The target was a TPR repeat protein from Formosa.

Target sequence: MKFRFVYIFIILLGLPQLLYSQSRFSEAQTYFDTGNYTKVISILEPLTKEISDNRSKAIELLGDAYSHTKDWDSAINQYNVLVDLNPEVANYHYKYGGALAMKALTVNKLMAIPLILEAKSECIQASELDPNHIESRWALVKIYMELPAVLGGSTSKAITYANQLESLTKVDGYLAKGYLYNKADDFKHAEQFYKQALDIGGSKTCYMALAEFYLNRDQKEKAIAVLRKGYGRLEAEELQQKIEDITP

Starting binder sequence: SIFTPEQIETGKQILAPDRKVDGDDRVLTDEQILEKAKQFLTDAENATDQDLRNILGYFMDHYEGR

Computed backbone of the complex, before any changes:
């Protein structure tokens, strides 16, 4: 009898706060989905400091909103908490690494390199935690290919991650191999892989990748032809904007 | 090209988890780690903005409207 009132009292104190927190999170998610990241931040900054269900999801959404506003320091702070609370979640390591990487582009070179190496380490962790994590593998293809060997770069490891991408999806694998052959000055094989990716995928990403390959080879007319074909099939405004950027 | 003791220590701390350069089976000595840290600081000072953008190209593509 006496303990029944204790349970009712606990329910009455905790349930209204739980419902409020869920409502505010849902509101923030709606603002996020409509691109109002400033409103997401105003809602979630205080909410993530409270005890609530979905605290990790709220921290993640807040970090994502900071990333969309290019506030990399605030994004890093949120993703760092997220990784500390959930060290086994691959995608949290990837997001943390991504924010570190984007901050590296805003600081002097001596400070940028440590951030890049930390981002690399977080991407490796994400790829080890989830054998199906595409984004970390893509990041590692480029990091390993472009990073100097003395700083931990490796063409061999870049190829390994490209092969893993191919086993997950042919389109990502072919795009990665197009990039790798291009970096190796094997432009014939690079073009073939980019074309194969486009033939299978048919996405804006595939059209843009092949067009960028032609632009970097000073083959502007081929790049425009690819972009026009893509715009005609997809009506993606980014392809039309690219055409306008490269034509007088 | 002036490196402080703090900068050198930071370079050593960053490289210590990767004692095997490039995933090589070799294990670097402390002296080899120090030499690598000095080279790291020199390479960082000489890096271009385009080198950094190339290394981070996947993230840039994601955050610059891809």
């Amino acid at each position: 009898m006496k303990f029944r009132f204790v349970y009712i009292f606990i329910i009455l104190l905790g349930l209204p706060q739980l419902l409020y927190s869920q409502s505010r999170f849902s509101e923030a998610q709606t603002y996020f989905d409509t691109g109002n990241y400033t409103k997401v931040i105003s809602i979630l900054e205080p909410l993530t400091k409270e005890i609530s269900d979905n605290r990790s999801k709220a921290i993640e959404l807040l970090g994502d909103a900071y990333s969309h506003t290019k506030d990399w320091d605030s994004a890093i702070n949120q993703y760092n908490v997220l990784v500390d609370l959930n060290p086994e979640v691959a995608n949290y390591h990837y997001k943390y690494g991504g924010a570190l990487a984007m901050k590296a582009l805003t600081v002097n070179k001596l400070m940028a390199i440590p951030l890049i190496l930390e981002a690399k380490s977080e991407c490796i962790q994400a790829s080890e935690l989830d054998p199906n994590h595409i984004e970390s593998r893509w990041a590692l293809v480029k990091i390993y290919m472009e990073l100097p060997a003395v700083l931990g770069g490796s063409t061999s490891k870049a190829i390994t991650y490209a092969n893993q991408l191919e086993s997950l999806t042919k389109v990502d694998g072919y795009l990665a191999k197009g990039y790798l052959y291009n970096k190796a000055d094997d432009f014939k094989h690079a073009e073939q892989f980019y074309k194969q990716a486009l033939d299978i995928g048919g996405s804006k990403t595939c059209y843009m990748a092949l067009a960028e390959f032609y632009l970097n080879r000073d083959q502007k007319e081929k790049a425009i032809a690819v972009l026009r074909k893509g715009y005609g099939r997809l009506e993606a405004e980014e392809l039309q904007q690219k055409i306008e950027d490269i034509t007088p | 090209s002036i490196f402080t003791p703090e900068q050198i220590e930071t370079g050593k701390q960053i490289l210590a988890p990767d004692r095997k350069v490039d995933g090589d089976d070799r294990v670097l000595t402390d002296e080899q780690i120090l030499e690598k840290a000095k080279q790291f600081l020199t390479d960082a000072e000489n890096a271009t903005d385009q080198d950094l953008r190339n290394i981070l190209g996947y993230f840039m593509d994601h955050y610059e409207g891809r």

All structures and outcomes described here were predicted by computer, and none was measured in the laboratory.

## Design 1: D43F

The mutation D43F, in the binder's second helix, raised predicted affinity sharply. Asp43 had only grazed the target's Val150, whereas Phe43 lay against Ile113, Pro148 and Leu151. A charged carboxylate is costly to remove from water, so an aromatic ring probably suited this nonpolar patch much better. The binder's Leu41 also gained contact with the target's Leu110, and its Ala44 and Leu52 with the target's Lys109. This design became the parent sequence, the base for further mutations.

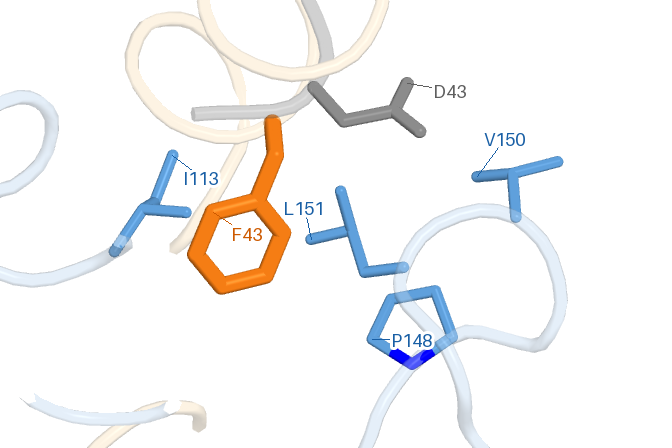
D43F beside the target's Ile113, Pro148, Val150 and Leu151, with the old side chain in gray, the new one in orange and target residues in blue. Dashes in these pictures mark polar contacts in a single prediction; the text counts only contacts that most of the models share.

## Design 2: Y63L

With Y63L, in the third helix, computed binding stayed about level. Tyr63 had touched a broad target surface including Trp72, Tyr94, Gly98 and Met102, and had hydrogen-bonded to the backbone of Lys95 and Ala99. Leucine kept only Gly98 and Met102, while the binder's Glu64 picked up contact with that same methionine. The tyrosine's extra interactions apparently added little net benefit. The parent sequence was unchanged.

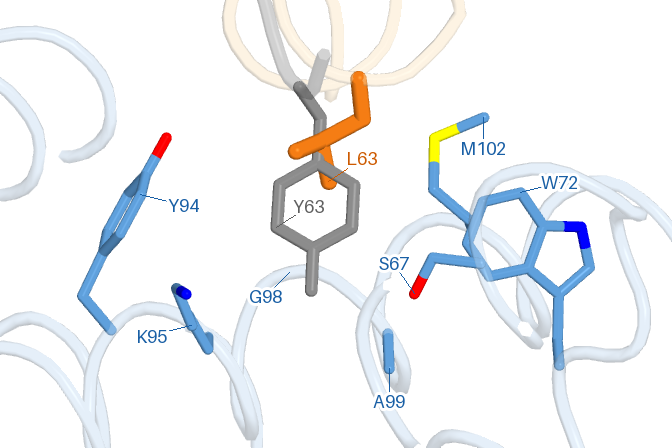
Y63L with the target's Trp72, Tyr94, Lys95, Gly98, Ala99 and Met102.

## Design 3: R66L

R66L, at the binder's C-terminus, ranked about the same as the parent sequence and was not kept. Both residues formed a hydrogen bond to the target's His68 through their own backbone. Such a bond does not require a particular side chain, which may explain why exchanging a charged residue for a nonpolar one mattered so little.

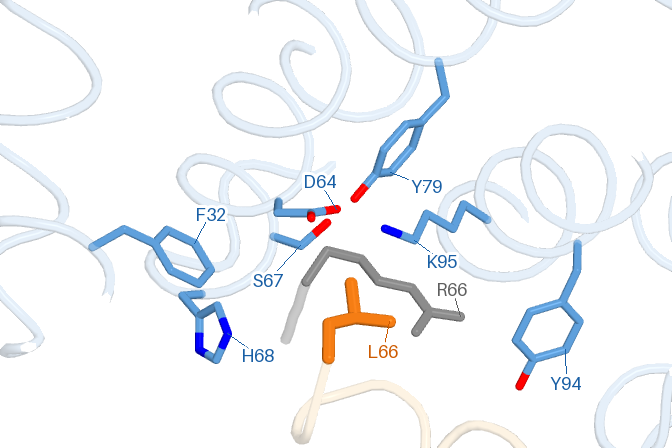
R66L and the target's surface around Asp64, Ser67 and His68.

## Design 4: F43R

Predicted affinity fell steeply with F43R, in the second helix. Phe43 had covered the target's Ile113, Pro148 and Leu151, but the arginine variant could not be placed reliably on the target, so its contacts were unknown. Since aspartate had also done poorly here, the likely lesson was that this patch disfavored charge of either sign. Phe43 stayed.

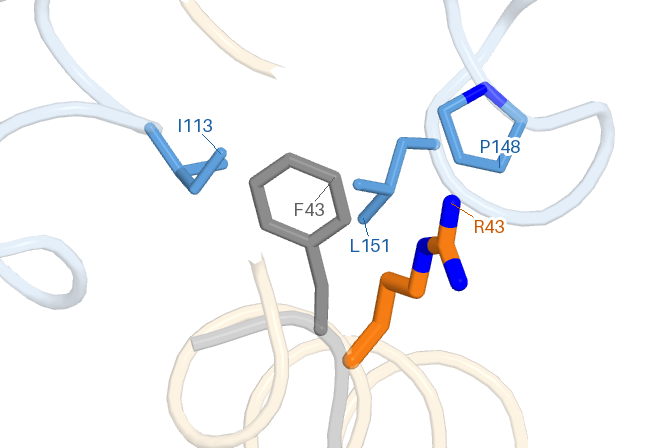
F43R near the target's Ile113, Pro148 and Leu151.

## Design 5: T48W

T48W, in the loop between the second and third helices, ranked far worse and was discarded. Thr48 had made only glancing contact with the target's Lys109, and the tryptophan variant gave no trustworthy bound structure. So light a contact did not explain so large a loss. The bulky ring may have crowded the interface or disturbed the shape of the loop.

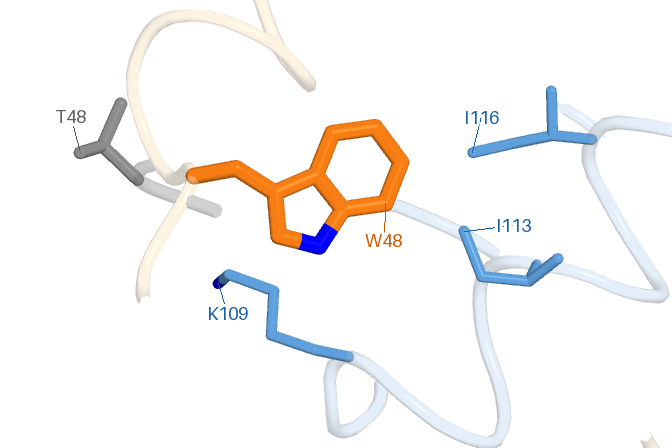
T48W with the target's Lys109, Ile113 and Ile116.

## Design 6: V21H

In the first helix, V21H left predicted affinity essentially unchanged. Val21 had no consistent contact with the target in the parent sequence. His21 hydrogen-bonded to the backbone and side chain of the target's Ser121 and rested against Ile124 and Gln125. Meanwhile, the binder's Ile14 lost the target's Pro114, and its Tyr63 lost packing against the target's Lys95. Gains and losses may have cancelled, and valine was retained.

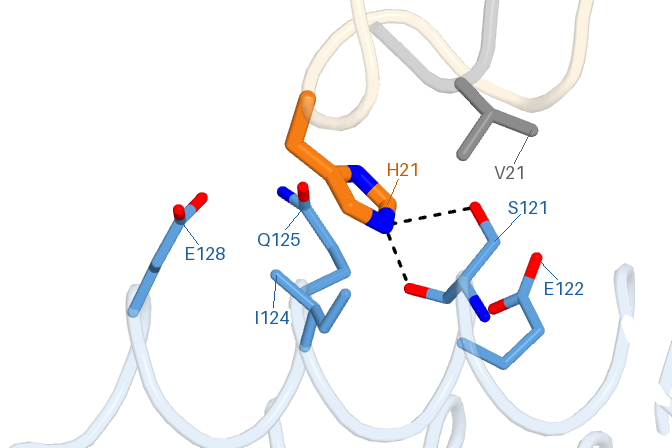
V21H near the target's Ser121, Ile124 and Gln125, with the old binder overlaid on the new pose.

## Design 7: I55F

Computed binding dropped a long way with I55F, in the third helix. Ile55 had nestled among the target's Ile143, Glu146 and Leu147; with phenylalanine, no dependable arrangement of the complex emerged. Both side chains are hydrophobic, so shape was the more plausible cause: a large, flat ring may not fit where a branched aliphatic chain does. The parent sequence kept Ile55.

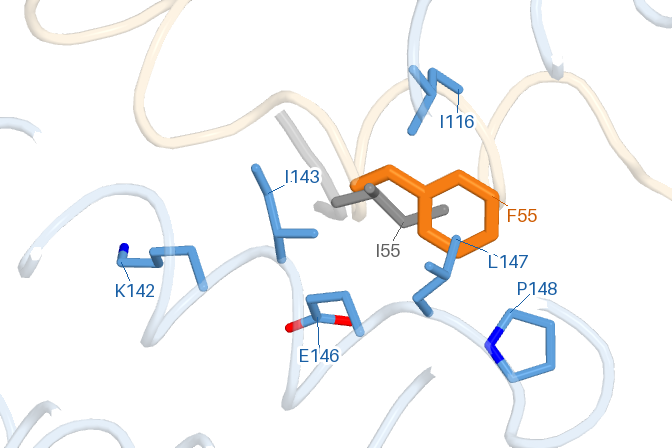
I55F among the target's Lys142, Ile143, Glu146 and Leu147.

## Design 8: P17Q

P17Q, in the first helix, ranked better. Pro17 had made no lasting contact with the target, whereas Gln17 lay against the target's Pro114 and Leu117 and hydrogen-bonded to the Pro114 backbone. Replacing proline may also have steadied the helix, because proline lacks the amide hydrogen used in helical hydrogen bonds. Elsewhere, the binder's Leu52 reached the target's Ile116, while its Phe40 and Tyr63 lost the target's Leu117 and Lys95, respectively. P17Q joined D43F in the parent sequence.

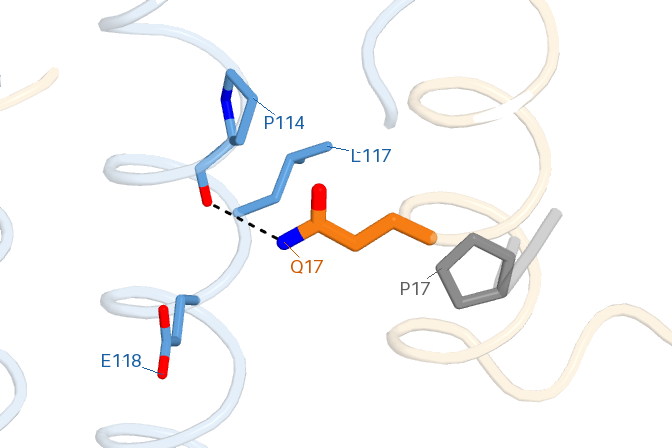
P17Q beside the target's Pro114, Leu117 and Glu118, with the old binder superimposed on the new pose.

## Design 9: Q17F

At the same position, Q17F lowered predicted affinity. Phe17 touched the target's Leu117 and Glu118 but gave up both the packing and the hydrogen bond with Pro114. Neither residue carries proline's backbone penalty, so this comparison suggested that glutamine's side chain contributed something of its own. Its amide can donate a hydrogen bond to a backbone carbonyl, which a phenyl ring cannot. Gln17 remained.

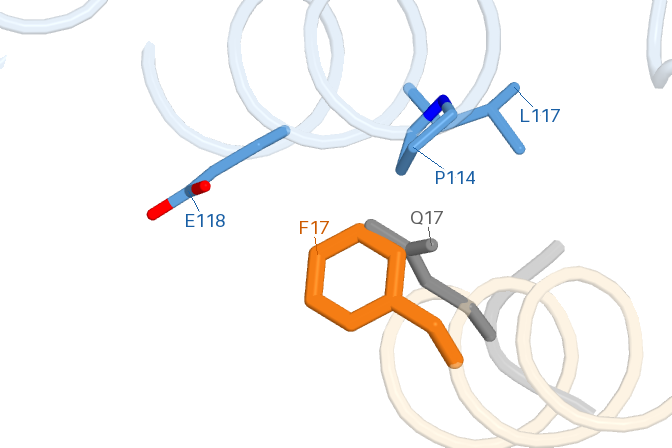
Q17F with the target's Pro114, Leu117 and Glu118.

## Design 10: A47V

A47V, in the loop after the second helix, was expected to hurt binding and was not carried forward. Valine sat against the target's Lys109, which Ala47 had only brushed. However, the binder's Phe40, Leu52 and Tyr63 lost contact with the target's Ile113, Ile116 and Gly98, respectively. The branched side chain may have shifted the neighboring helices, improving one local contact at the expense of the wider fit.

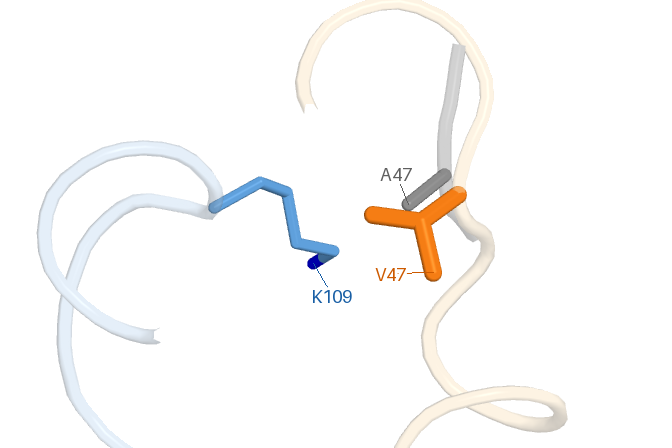
A47V next to the target's Lys109.

## Design 11: F43W

F43W, in the second helix, made no appreciable difference to computed binding. Tryptophan met the same target residues as phenylalanine: Ile113, Pro148 and Leu151. Both aromatic residues thus suited a position where aspartate and arginine had fared badly. The smaller ring seemed to cover the patch adequately, and the parent sequence retained it.

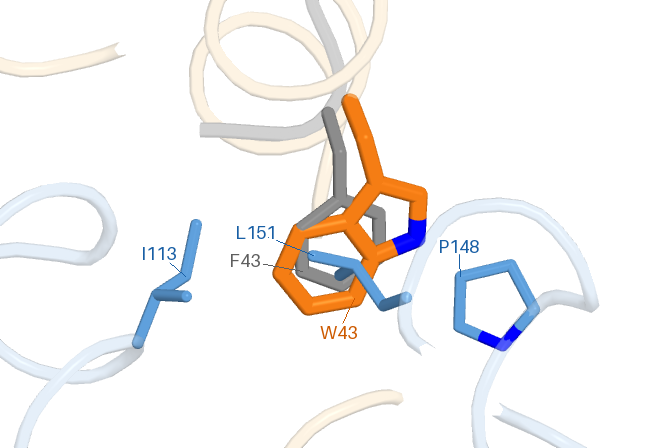
F43W against the target's Ile113, Pro148 and Leu151.

## Design 12: F59G

The design carrying F59G, in the third helix, ranked worse. Phe59 had occupied a site lined by the target's Tyr94, Gly97, Gly98, Ala101, Cys123 and Ala139, and glycine held no stable contact there. Removing the side chain probably left this largely nonpolar hollow unfilled. Glycine's flexibility could also have weakened the helix. The mutation was set aside.

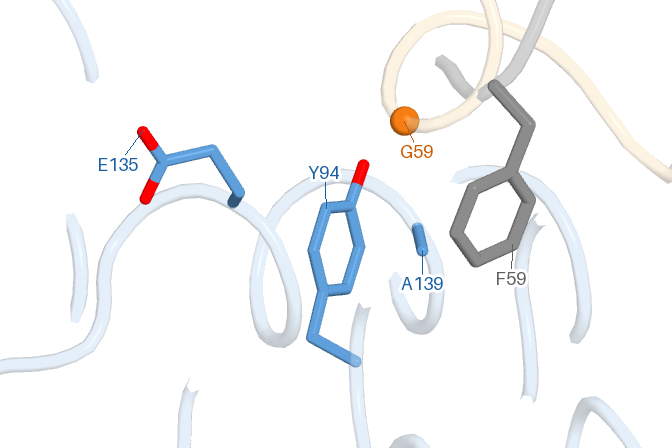
F59G with the target's Tyr94, Glu135 and Ala139, the old binder laid over the new pose.

## Design 13: D18A

Computed binding went up with D18A, in the first helix. Asp18 had skimmed the target's Leu117, Leu151 and Gly152, while Ala18 settled against Leu117. The binder's Phe40 also exchanged contact with the target's Ile113 for Val150. The benefit plausibly came from removing a charge beside nonpolar residues, perhaps helped by alanine's strong preference for helices. D18A was added to the parent sequence.

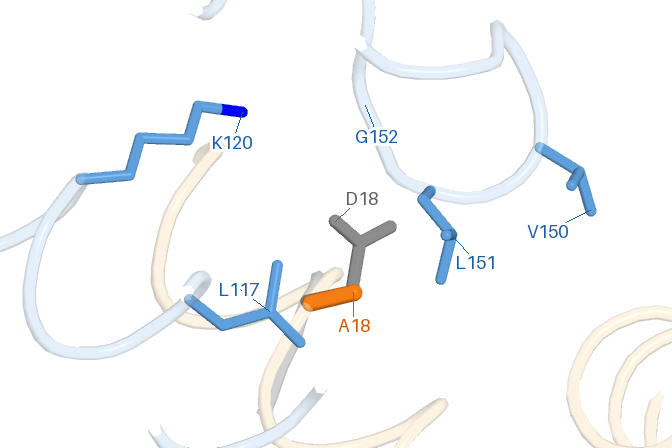
D18A near the target's Leu117, Leu151 and Gly152.

## Design 14: Y63M

Y63M, in the third helix, was expected neither to help nor to hurt, and was not adopted. In this parent sequence, Tyr63 touched the target's Trp72 and Met102; methionine kept both and added Gly98. The binder's Glu64 gained a salt bridge to the target's Lys70, and its Phe59 reached the target's Ile143, but its Asp61 lost a salt bridge to the target's Lys142. Together with Y63L, this suggested that position 63 tolerated various sizable side chains with nonpolar surface.

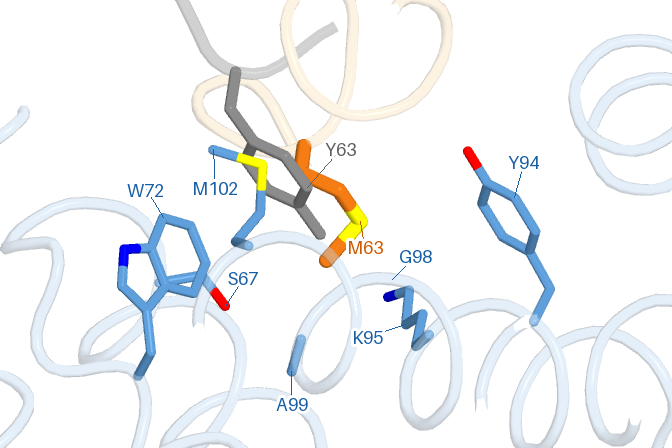
Y63M with the target's Trp72, Gly98 and Met102.

## Design 15: I14Y

Predicted affinity rose with I14Y, in the first helix. Tyrosine preserved isoleucine's contacts with the target's Ile113 and Pro114, extended to Leu110 and hydrogen-bonded to that residue's backbone. A ring tipped with a hydroxyl seemed well matched to a nonpolar surface with an accessible backbone group. In addition, the binder's Asp22 gained a hydrogen bond to the target's Tyr144 and its Phe40 regained the target's Ile113, while its Thr10 lost the target's Leu110. I14Y entered the parent sequence.

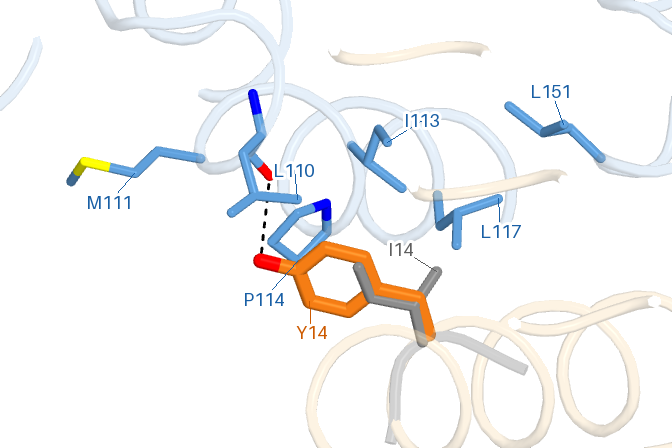
I14Y beside the target's Leu110, Ile113 and Pro114.

## Design 16: F59L

F59L, in the third helix, ranked about level with the parent sequence. Leucine kept phenylalanine's contacts with the target's Tyr94, Gly98, Ala101, Cys123 and Ala139, missing only Gly97. The binder's Met60 gained the target's Met102, and its Asp61 lost the salt bridge to the target's Lys142. Read alongside F59G, this implied that the site needed hydrophobic bulk but not necessarily a ring. Phe59 was kept.

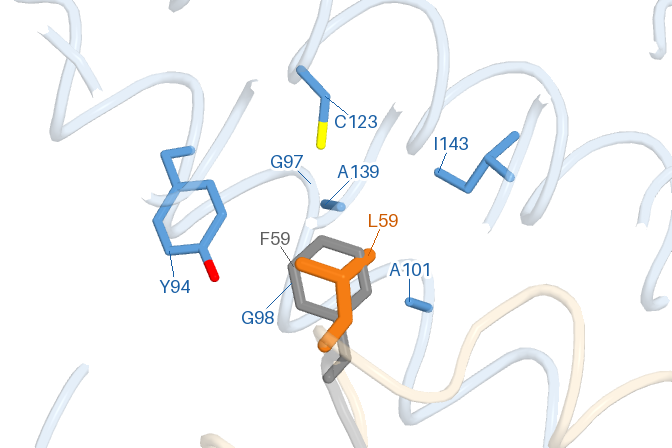
F59L among the target's Tyr94, Gly97, Gly98, Ala101, Cys123 and Ala139.

## The final design

Design 15 was the best overall. It combined I14Y, P17Q, D18A and D43F, ranked far better than the starting binder and had a confidently predicted interface.

Final binder sequence: SIFTPEQIETGKQYLAQARKVDGDDRVLTDEQILEKAKQFLTFAENATDQDLRNILGYFMDHYEGR

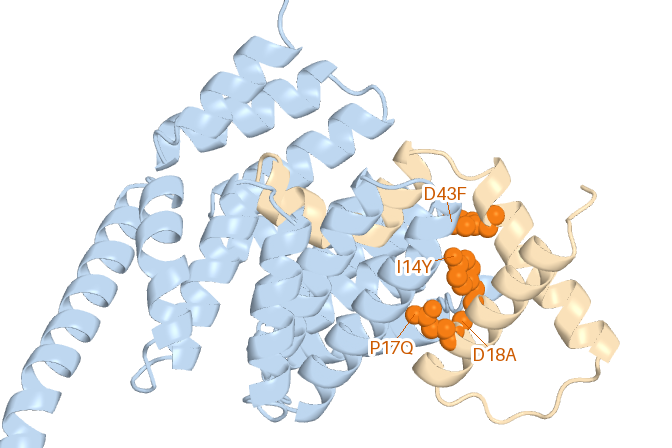
The whole final complex, with the target in pale blue, the binder in pale orange and the side chains that differ from the start as orange spheres.

## What this target wants from a binder

The predictions favored nonpolar coverage of the target's Ile113, Pro148 and Leu151, supplied about equally well by phenylalanine or tryptophan at binder position 43. In the third helix, they favored isoleucine over phenylalanine at 55 and a substantial hydrophobic residue, phenylalanine or leucine, at 59. The binder's Phe40 and Leu56 and the salt bridges from its Asp22, Asp49 and Asp61 also belonged to the final interface, but these residues were never mutated, so their importance was untested.

Along the first helix, the predictions favored side chains that combined packing with a hydrogen bond to the target's backbone: tyrosine at 14 for the target's Leu110, and glutamine at 17 for its Pro114. Small, uncharged alanine was preferred at 18, next to the target's Leu117. Binder positions 21, 63 and 66 tolerated the mutations tried without improving.

The choices to avoid, by these predictions, were charge at 43, aspartate at 18, proline or phenylalanine at 17, phenylalanine at 55, glycine at 59 and added bulk in the loop at 47 and 48. A new contact alone did not guarantee higher predicted affinity, and was best judged together with what changed across the rest of the interface.